# Designing an antibody Fv against an Oceanospirillaceae integrase

The target is a site-specific integrase from Oceanospirillaceae, possibly a single domain of it.

Target sequence: MSSPFIQALRDHMRARHYSKRTEKTYIYWTIFYIRFNNLSHPNDLSSRDIVRFLEYLVVERNVTASTQKTALNALIYLHRQFLGWDEAQLQLGAFRRASKPKNSPLYCPVMKSKQYFAIYRESTCYAHT

Starting Fv, numbered sequentially along each chain: VH: QVQLVQSGAEVKKPGASVKVSCKASGYNADLRVVSWVRQAPGQGLEWMGVIFGLGNIHYAQKLQGRVTMTTDTSTSTAYMELRSLRSDDTAVYYCARLHLDSMGVWGQGTTVTVSS VL: DIQMTQSPSSLSASVGDRVTITCRASEDIDDDLSWYQQKPGKAPKLLIYAASRLHTGVPSRFSGSGSGTDFTLTISSLQPEDFATYYCQQDYEWFTFGQGTKLEIK

All structures and binding effects here are computed, so however plausible, they remain unmeasured predictions.

## Trial 1: VH H58Y

Q: What happens when tyrosine replaces this CDR-H2 histidine?

A: Predicted binding is greatly improved. Histidine makes no stable contact, whereas tyrosine rests against target A8 and hydrogen-bonds to D11. Its longer reach probably brings a hydroxyl to the acid on this helix. The variant becomes the current lead.

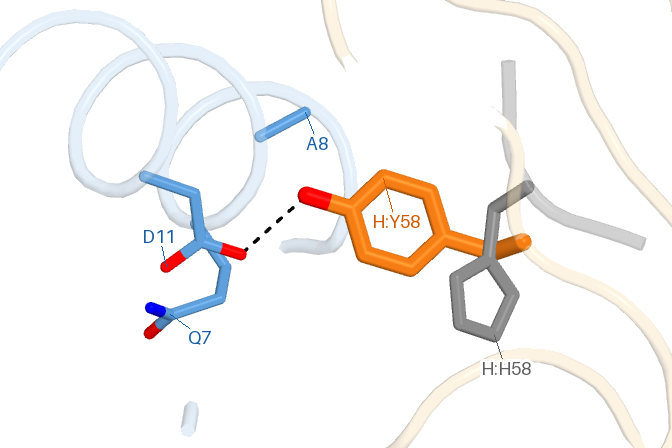
VH H58Y near target Q7, A8 and D11, with the old side chain gray, the new orange and the target blue. Throughout, dashed lines are the polar contacts of just the one model drawn; the text counts only contacts that most of the models share.

## Trial 2: VH D30G + F52Y + L54R + L98T

Q: How do mutations across all three VH loops fare?

A: The variant ranks far worse. VH G30 loses a hydrogen bond to target N43, VH Y52 loses contact with P4, and VH R54 with G84. The pose shifts too, leaving no single culprit.

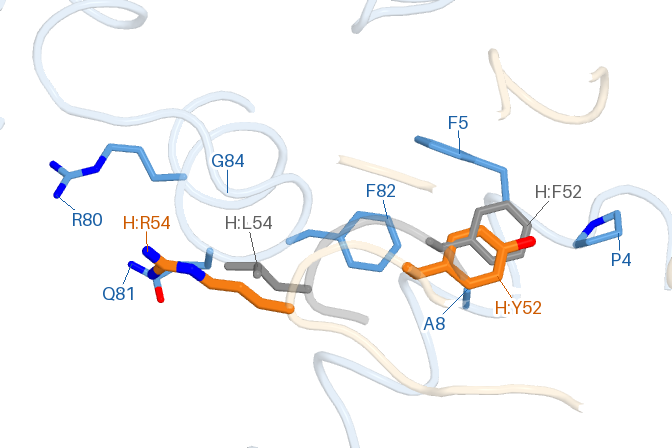
VH L54R + F52Y near target P4, F5, F82 and G84.

## Trial 3: VH R32W

Q: What does tryptophan do in CDR-H1?

A: It is predicted to impair binding severely. VH R32 hydrogen-bonds to target Q89 and the backbone of L83 and G84, while the variant cannot be placed reliably. A rigid ring may be unable to replace this flexible donor.

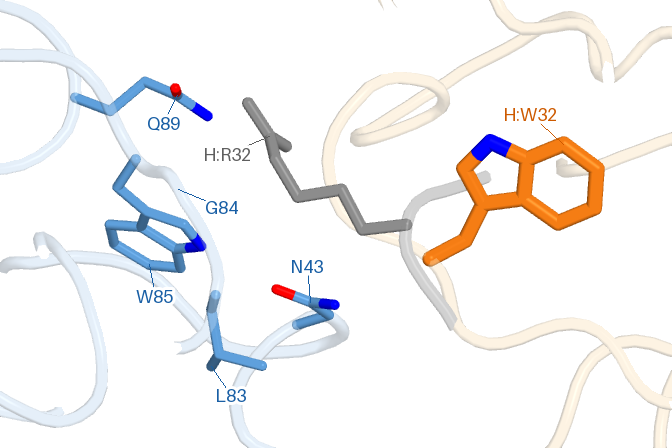
VH R32W near target L83, G84 and Q89.

## Trial 4: VH R32L + F52I + L100S + D101W

Q: How does this set affect the VH loops?

A: Predicted binding is sharply reduced, and the pose is uncertain. In the current lead, VH L100 nestles against target I34, L39 and H41, while VH D101 hydrogen-bonds to S3 and the F5 backbone. Serine offers less greasy surface and tryptophan lacks the carboxylate, but the VH R32 and F52 mutations may also contribute.

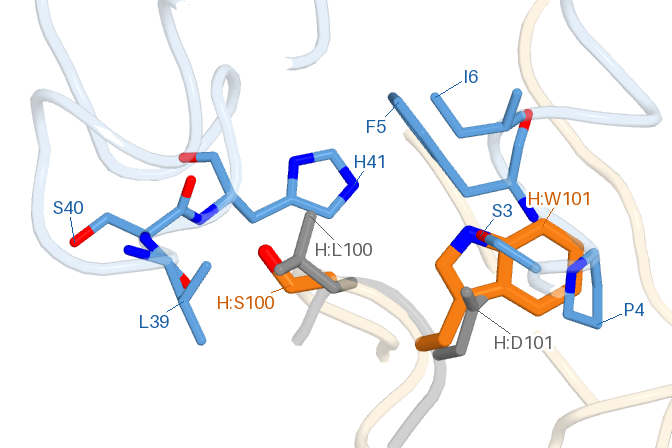
VH D101W + L100S, overlaid on the earlier pose, near target S3, F5, L39 and H41.

## Trial 5: VH L54M

Q: What follows from exchanging two hydrophobic residues in CDR-H2?

A: The variant is predicted to bind much worse. Both residues touch target G84 and form a backbone hydrogen bond with F82, so the contacts do not explain the drop.

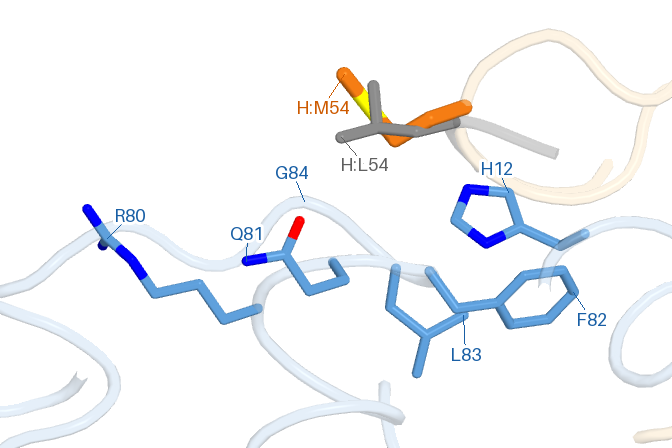
VH L54M near target F82 and G84.

## Trial 6: VH V33R + VL D91H

Q: What comes of making CDR-H1 and CDR-L3 more positive?

A: The pair ranks better and becomes the current lead. VH V33 only grazes the target, but arginine lies against target H41 and forms a salt bridge with D44. VH N28 gains hydrogen bonds to N43 and D44, though VH R32 loses W85 and Q89. VL position 91 stays peripheral, so the charge pairing is the likelier cause, although it is not isolated.

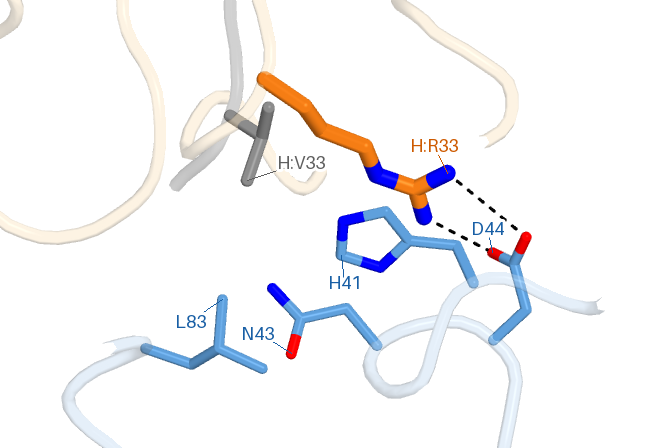
VH V33R near target H41, N43 and D44.

## Trial 7: VH N28D + D101R

Q: How does a new acid in CDR-H1 combine with a charge reversal in CDR-H3?

A: Predicted binding falls steeply, with no dependable pose. VH D28 could repel target D44. VH R101 cannot accept the hydrogen bonds that aspartate takes at target S3 and F5, where a helix begins and favors negative charge. Either could be responsible.

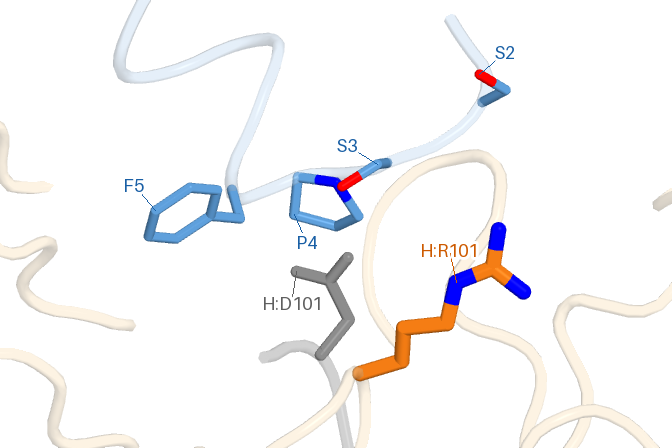
VH D101R, overlaid on the earlier pose, near target S3, P4 and F5.

## Trial 8: VH N56T

Q: What does threonine do at this CDR-H2 position?

A: Predicted binding is essentially unchanged. Contact moves from target H12 to A8 on the same helix, apparently an even trade. The current lead stays.

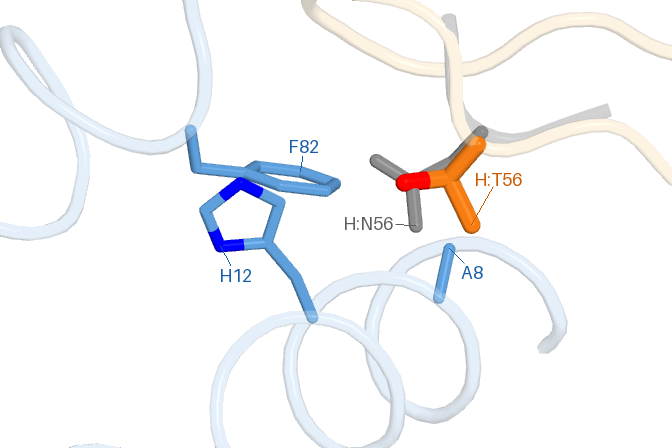
VH N56T near target A8 and H12.

## Trial 9: VH R33D + Y58W + L100F + VL Y92L

Q: How do a charge reversal and three exchanges of large side chains fare?

A: The variant ranks far worse and has no reliable placement. VH D33 would put an acid near target D44, and VH W58 lacks the hydroxyl for D11. VH F100 and VL L92 also alter contacting residues, so the effects cannot be separated.

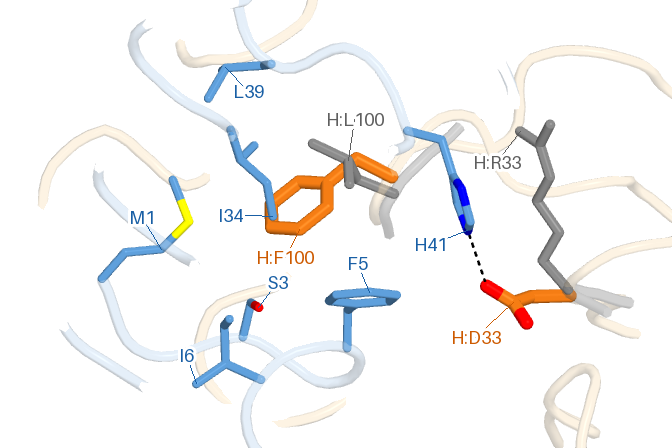
VH L100F + R33D near target I34, L39 and H41.

## Trial 10: VH R33F + Y58T

Q: What if CDR-H1 gains a ring and CDR-H2 loses one?

A: The pair is predicted to impair binding greatly, and the pose is again uncertain. Phenylalanine cannot form the salt bridge with target D44, and threonine is probably too short to reach D11.

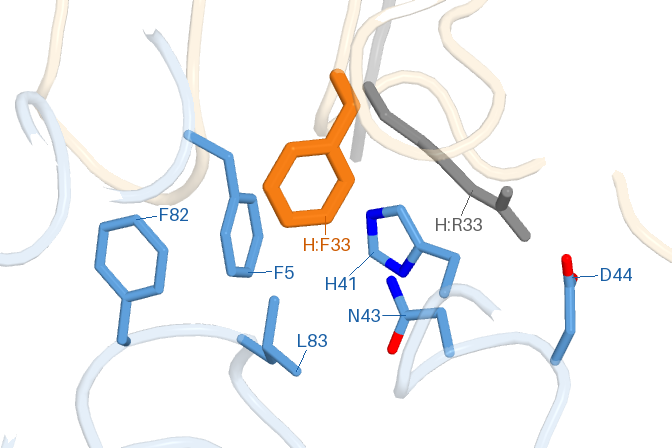
VH R33F near target H41 and D44.

## Trial 11: VH F52M

Q: How does methionine compare with phenylalanine in CDR-H2?

A: It ranks about the same, so the current lead stays. Both cover target P4, F5 and A8, suggesting that hydrophobic bulk matters more than aromaticity. VH R97 loses its salt bridge with target D44, while VH L54 gains contact with L83.

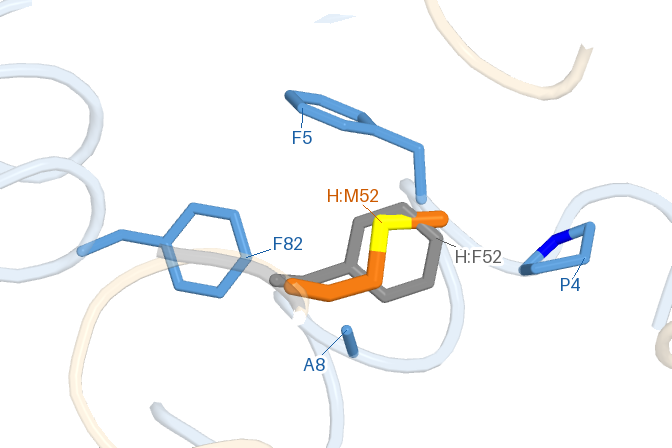
VH F52M near target P4, F5 and A8.

## Trial 12: VH N56S + D101M + VL H91F + F95I

Q: What results from changing CDR-H2 and both CDR3 loops?

A: The variant is predicted to bind far worse, and its position is unresolved. VH M101 lacks the carboxylate that engages target S3 and F5, and VL I95 removes a ring that meets P4. Suspicion falls again on VH position 101, though it never changes alone.

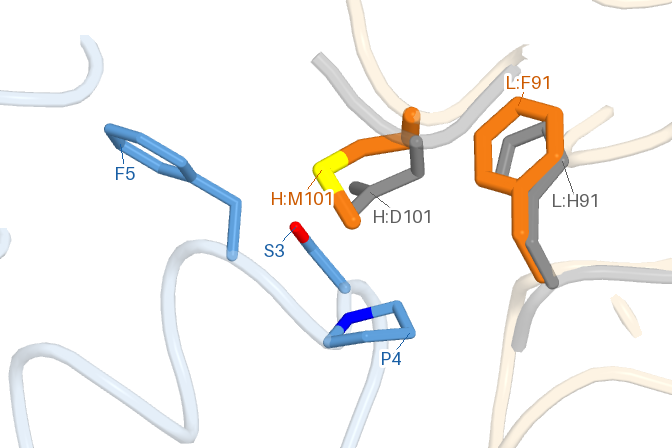
VH D101M + VL H91F, overlaid on the earlier pose, near target S3, P4 and F5.

## Trial 13: VH L54V + G55D + N56S + VL E93S

Q: What does a reworked CDR-H2 do alongside a CDR-L3 serine?

A: Predicted binding is improved, making this the current lead. VH V54 keeps the backbone bond with target F82 but leaves G84, VH S56 makes only light contact, and VL S93 lets go of M1. VH D55 brushes target H12 and R16, where its charge might help, but the contacts give no clear explanation.

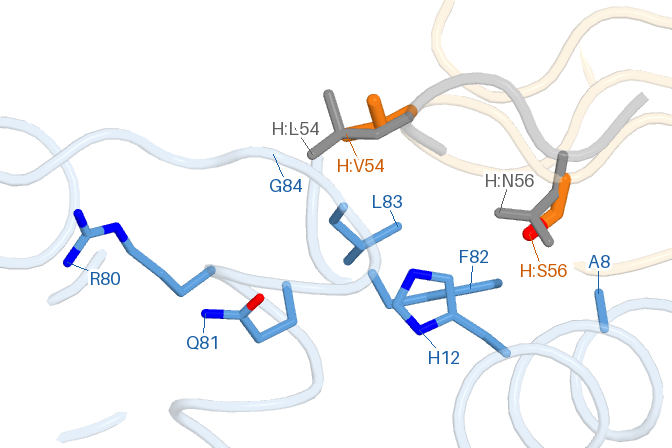
VH L54V + N56S near target A8, H12 and F82.

## Trial 14: VH N28D + D30N + R32Y + VL I29V

Q: How do mutations in both CDR1 loops fare?

A: The variant ranks worse. VH D28 loses the hydrogen bonds to target N43 and D44, perhaps through repulsion. VH Y32 trades a hydrogen bond to the target L83 backbone for contact with L83 and G84. VH N30 still engages target N43, and VL position 29 stays out of contact.

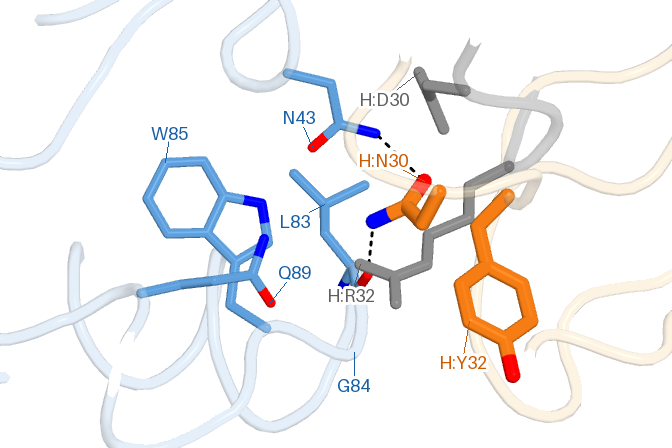
VH R32Y + D30N near target N43, L83 and G84.

## Trial 15: VH R33V + VL D32E

Q: What happens when valine returns to CDR-H1 and a CDR-L1 acid lengthens?

A: Predicted binding is greatly reduced. VH V33 touches target H41 but cannot pair with D44, and VH D30 loses N43. The VL mutation gives up only a faint contact with target S2, so losing arginine is the likelier cause.

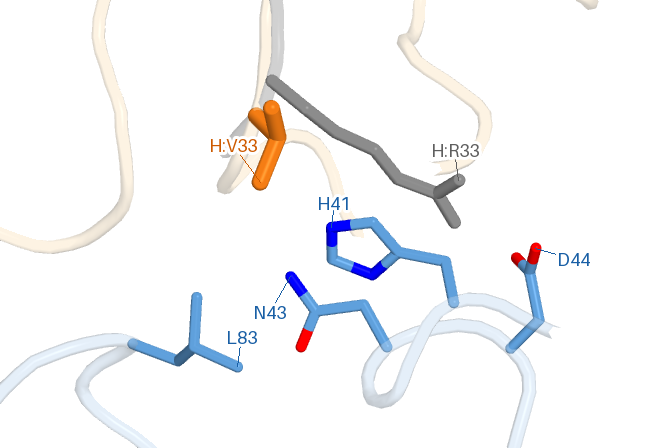
VH R33V near target H41 and D44.

## Trial 16: VH Y58P

Q: What does proline do at this CDR-H2 position?

A: It is predicted to impair binding. The contacts with target A8 and D11 disappear, as does VH R97's salt bridge with D44. Like histidine, proline seems unable to reach the helix.

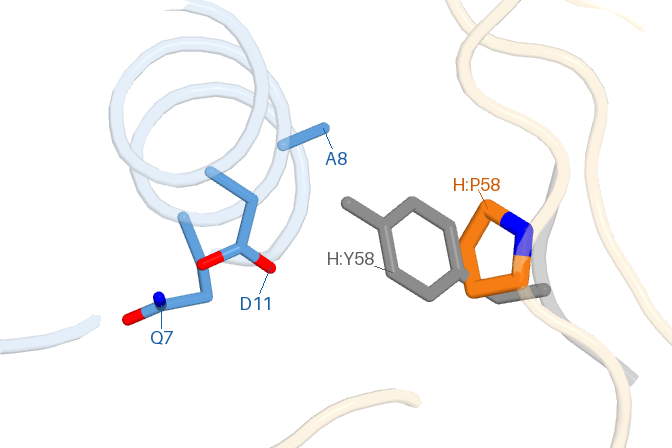
VH Y58P near target Q7, A8 and D11.

## Trial 17: VH R33V + V54P + Y58T + VL D32S

Q: How do these changes to CDR-H1, CDR-H2 and CDR-L1 add up?

A: The variant ranks far worse. VH V33 loses the salt bridge with target D44, and VH T58 loses A8 and D11. VH P54, with no backbone NH, loses the bond to target F82. A new hydrogen bond from VL S32 to the target S2 backbone apparently cannot compensate.

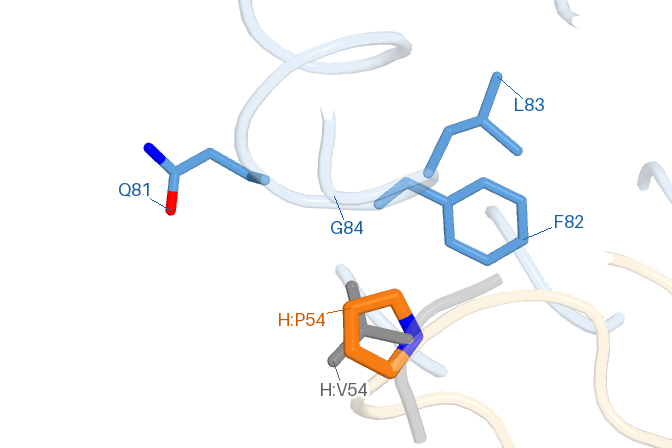
VH V54P near target F82, L83 and G84.

## The final design

The best design comes from trial 13 and is predicted to bind far better than the start, with a confidently modelled interface. It carries VH V33R + L54V + G55D + N56S + H58Y and VL D91H + E93S.

Final sequence: VH: QVQLVQSGAEVKKPGASVKVSCKASGYNADLRRVSWVRQAPGQGLEWMGVIFGVDSIYYAQKLQGRVTMTTDTSTSTAYMELRSLRSDDTAVYYCARLHLDSMGVWGQGTTVTVSS VL: DIQMTQSPSSLSASVGDRVTITCRASEDIDDDLSWYQQKPGKAPKLLIYAASRLHTGVPSRFSGSGSGTDFTLTISSLQPEDFATYYCQQHYSWFTFGQGTKLEIK

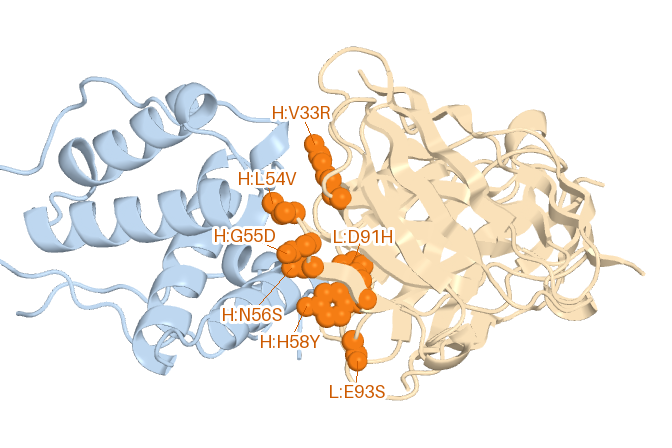
The final complex, with the target pale blue, the binder pale orange and side chains that differ from the start as orange spheres.

## What this target wants

The predictions favor hydrophobic contact surrounded by well-placed polar groups. Tyrosine at VH 58, reaching target A8 and D11, has the clearest support. Arginine at VH 33 pairs with target D44, assisted by VH N28 and R97, while VH D30 engages N43. VH R32 and the VH 54 backbone hydrogen-bond to the target backbone at L83 and F82, respectively.

Phenylalanine or methionine suits VH 52 over target P4, F5 and A8, and VL W94 and F95 also cover P4. VH L100 against target I34, L39 and H41, and VH D101 at S3 and F5, look worth keeping, though they are only tested in combinations. VH 56 tolerates small polar residues.

The predictions disfavor tryptophan at VH 32, methionine at VH 54 and short side chains at VH 58. Less directly, they warn against acids at VH 28 or 33, near target D44.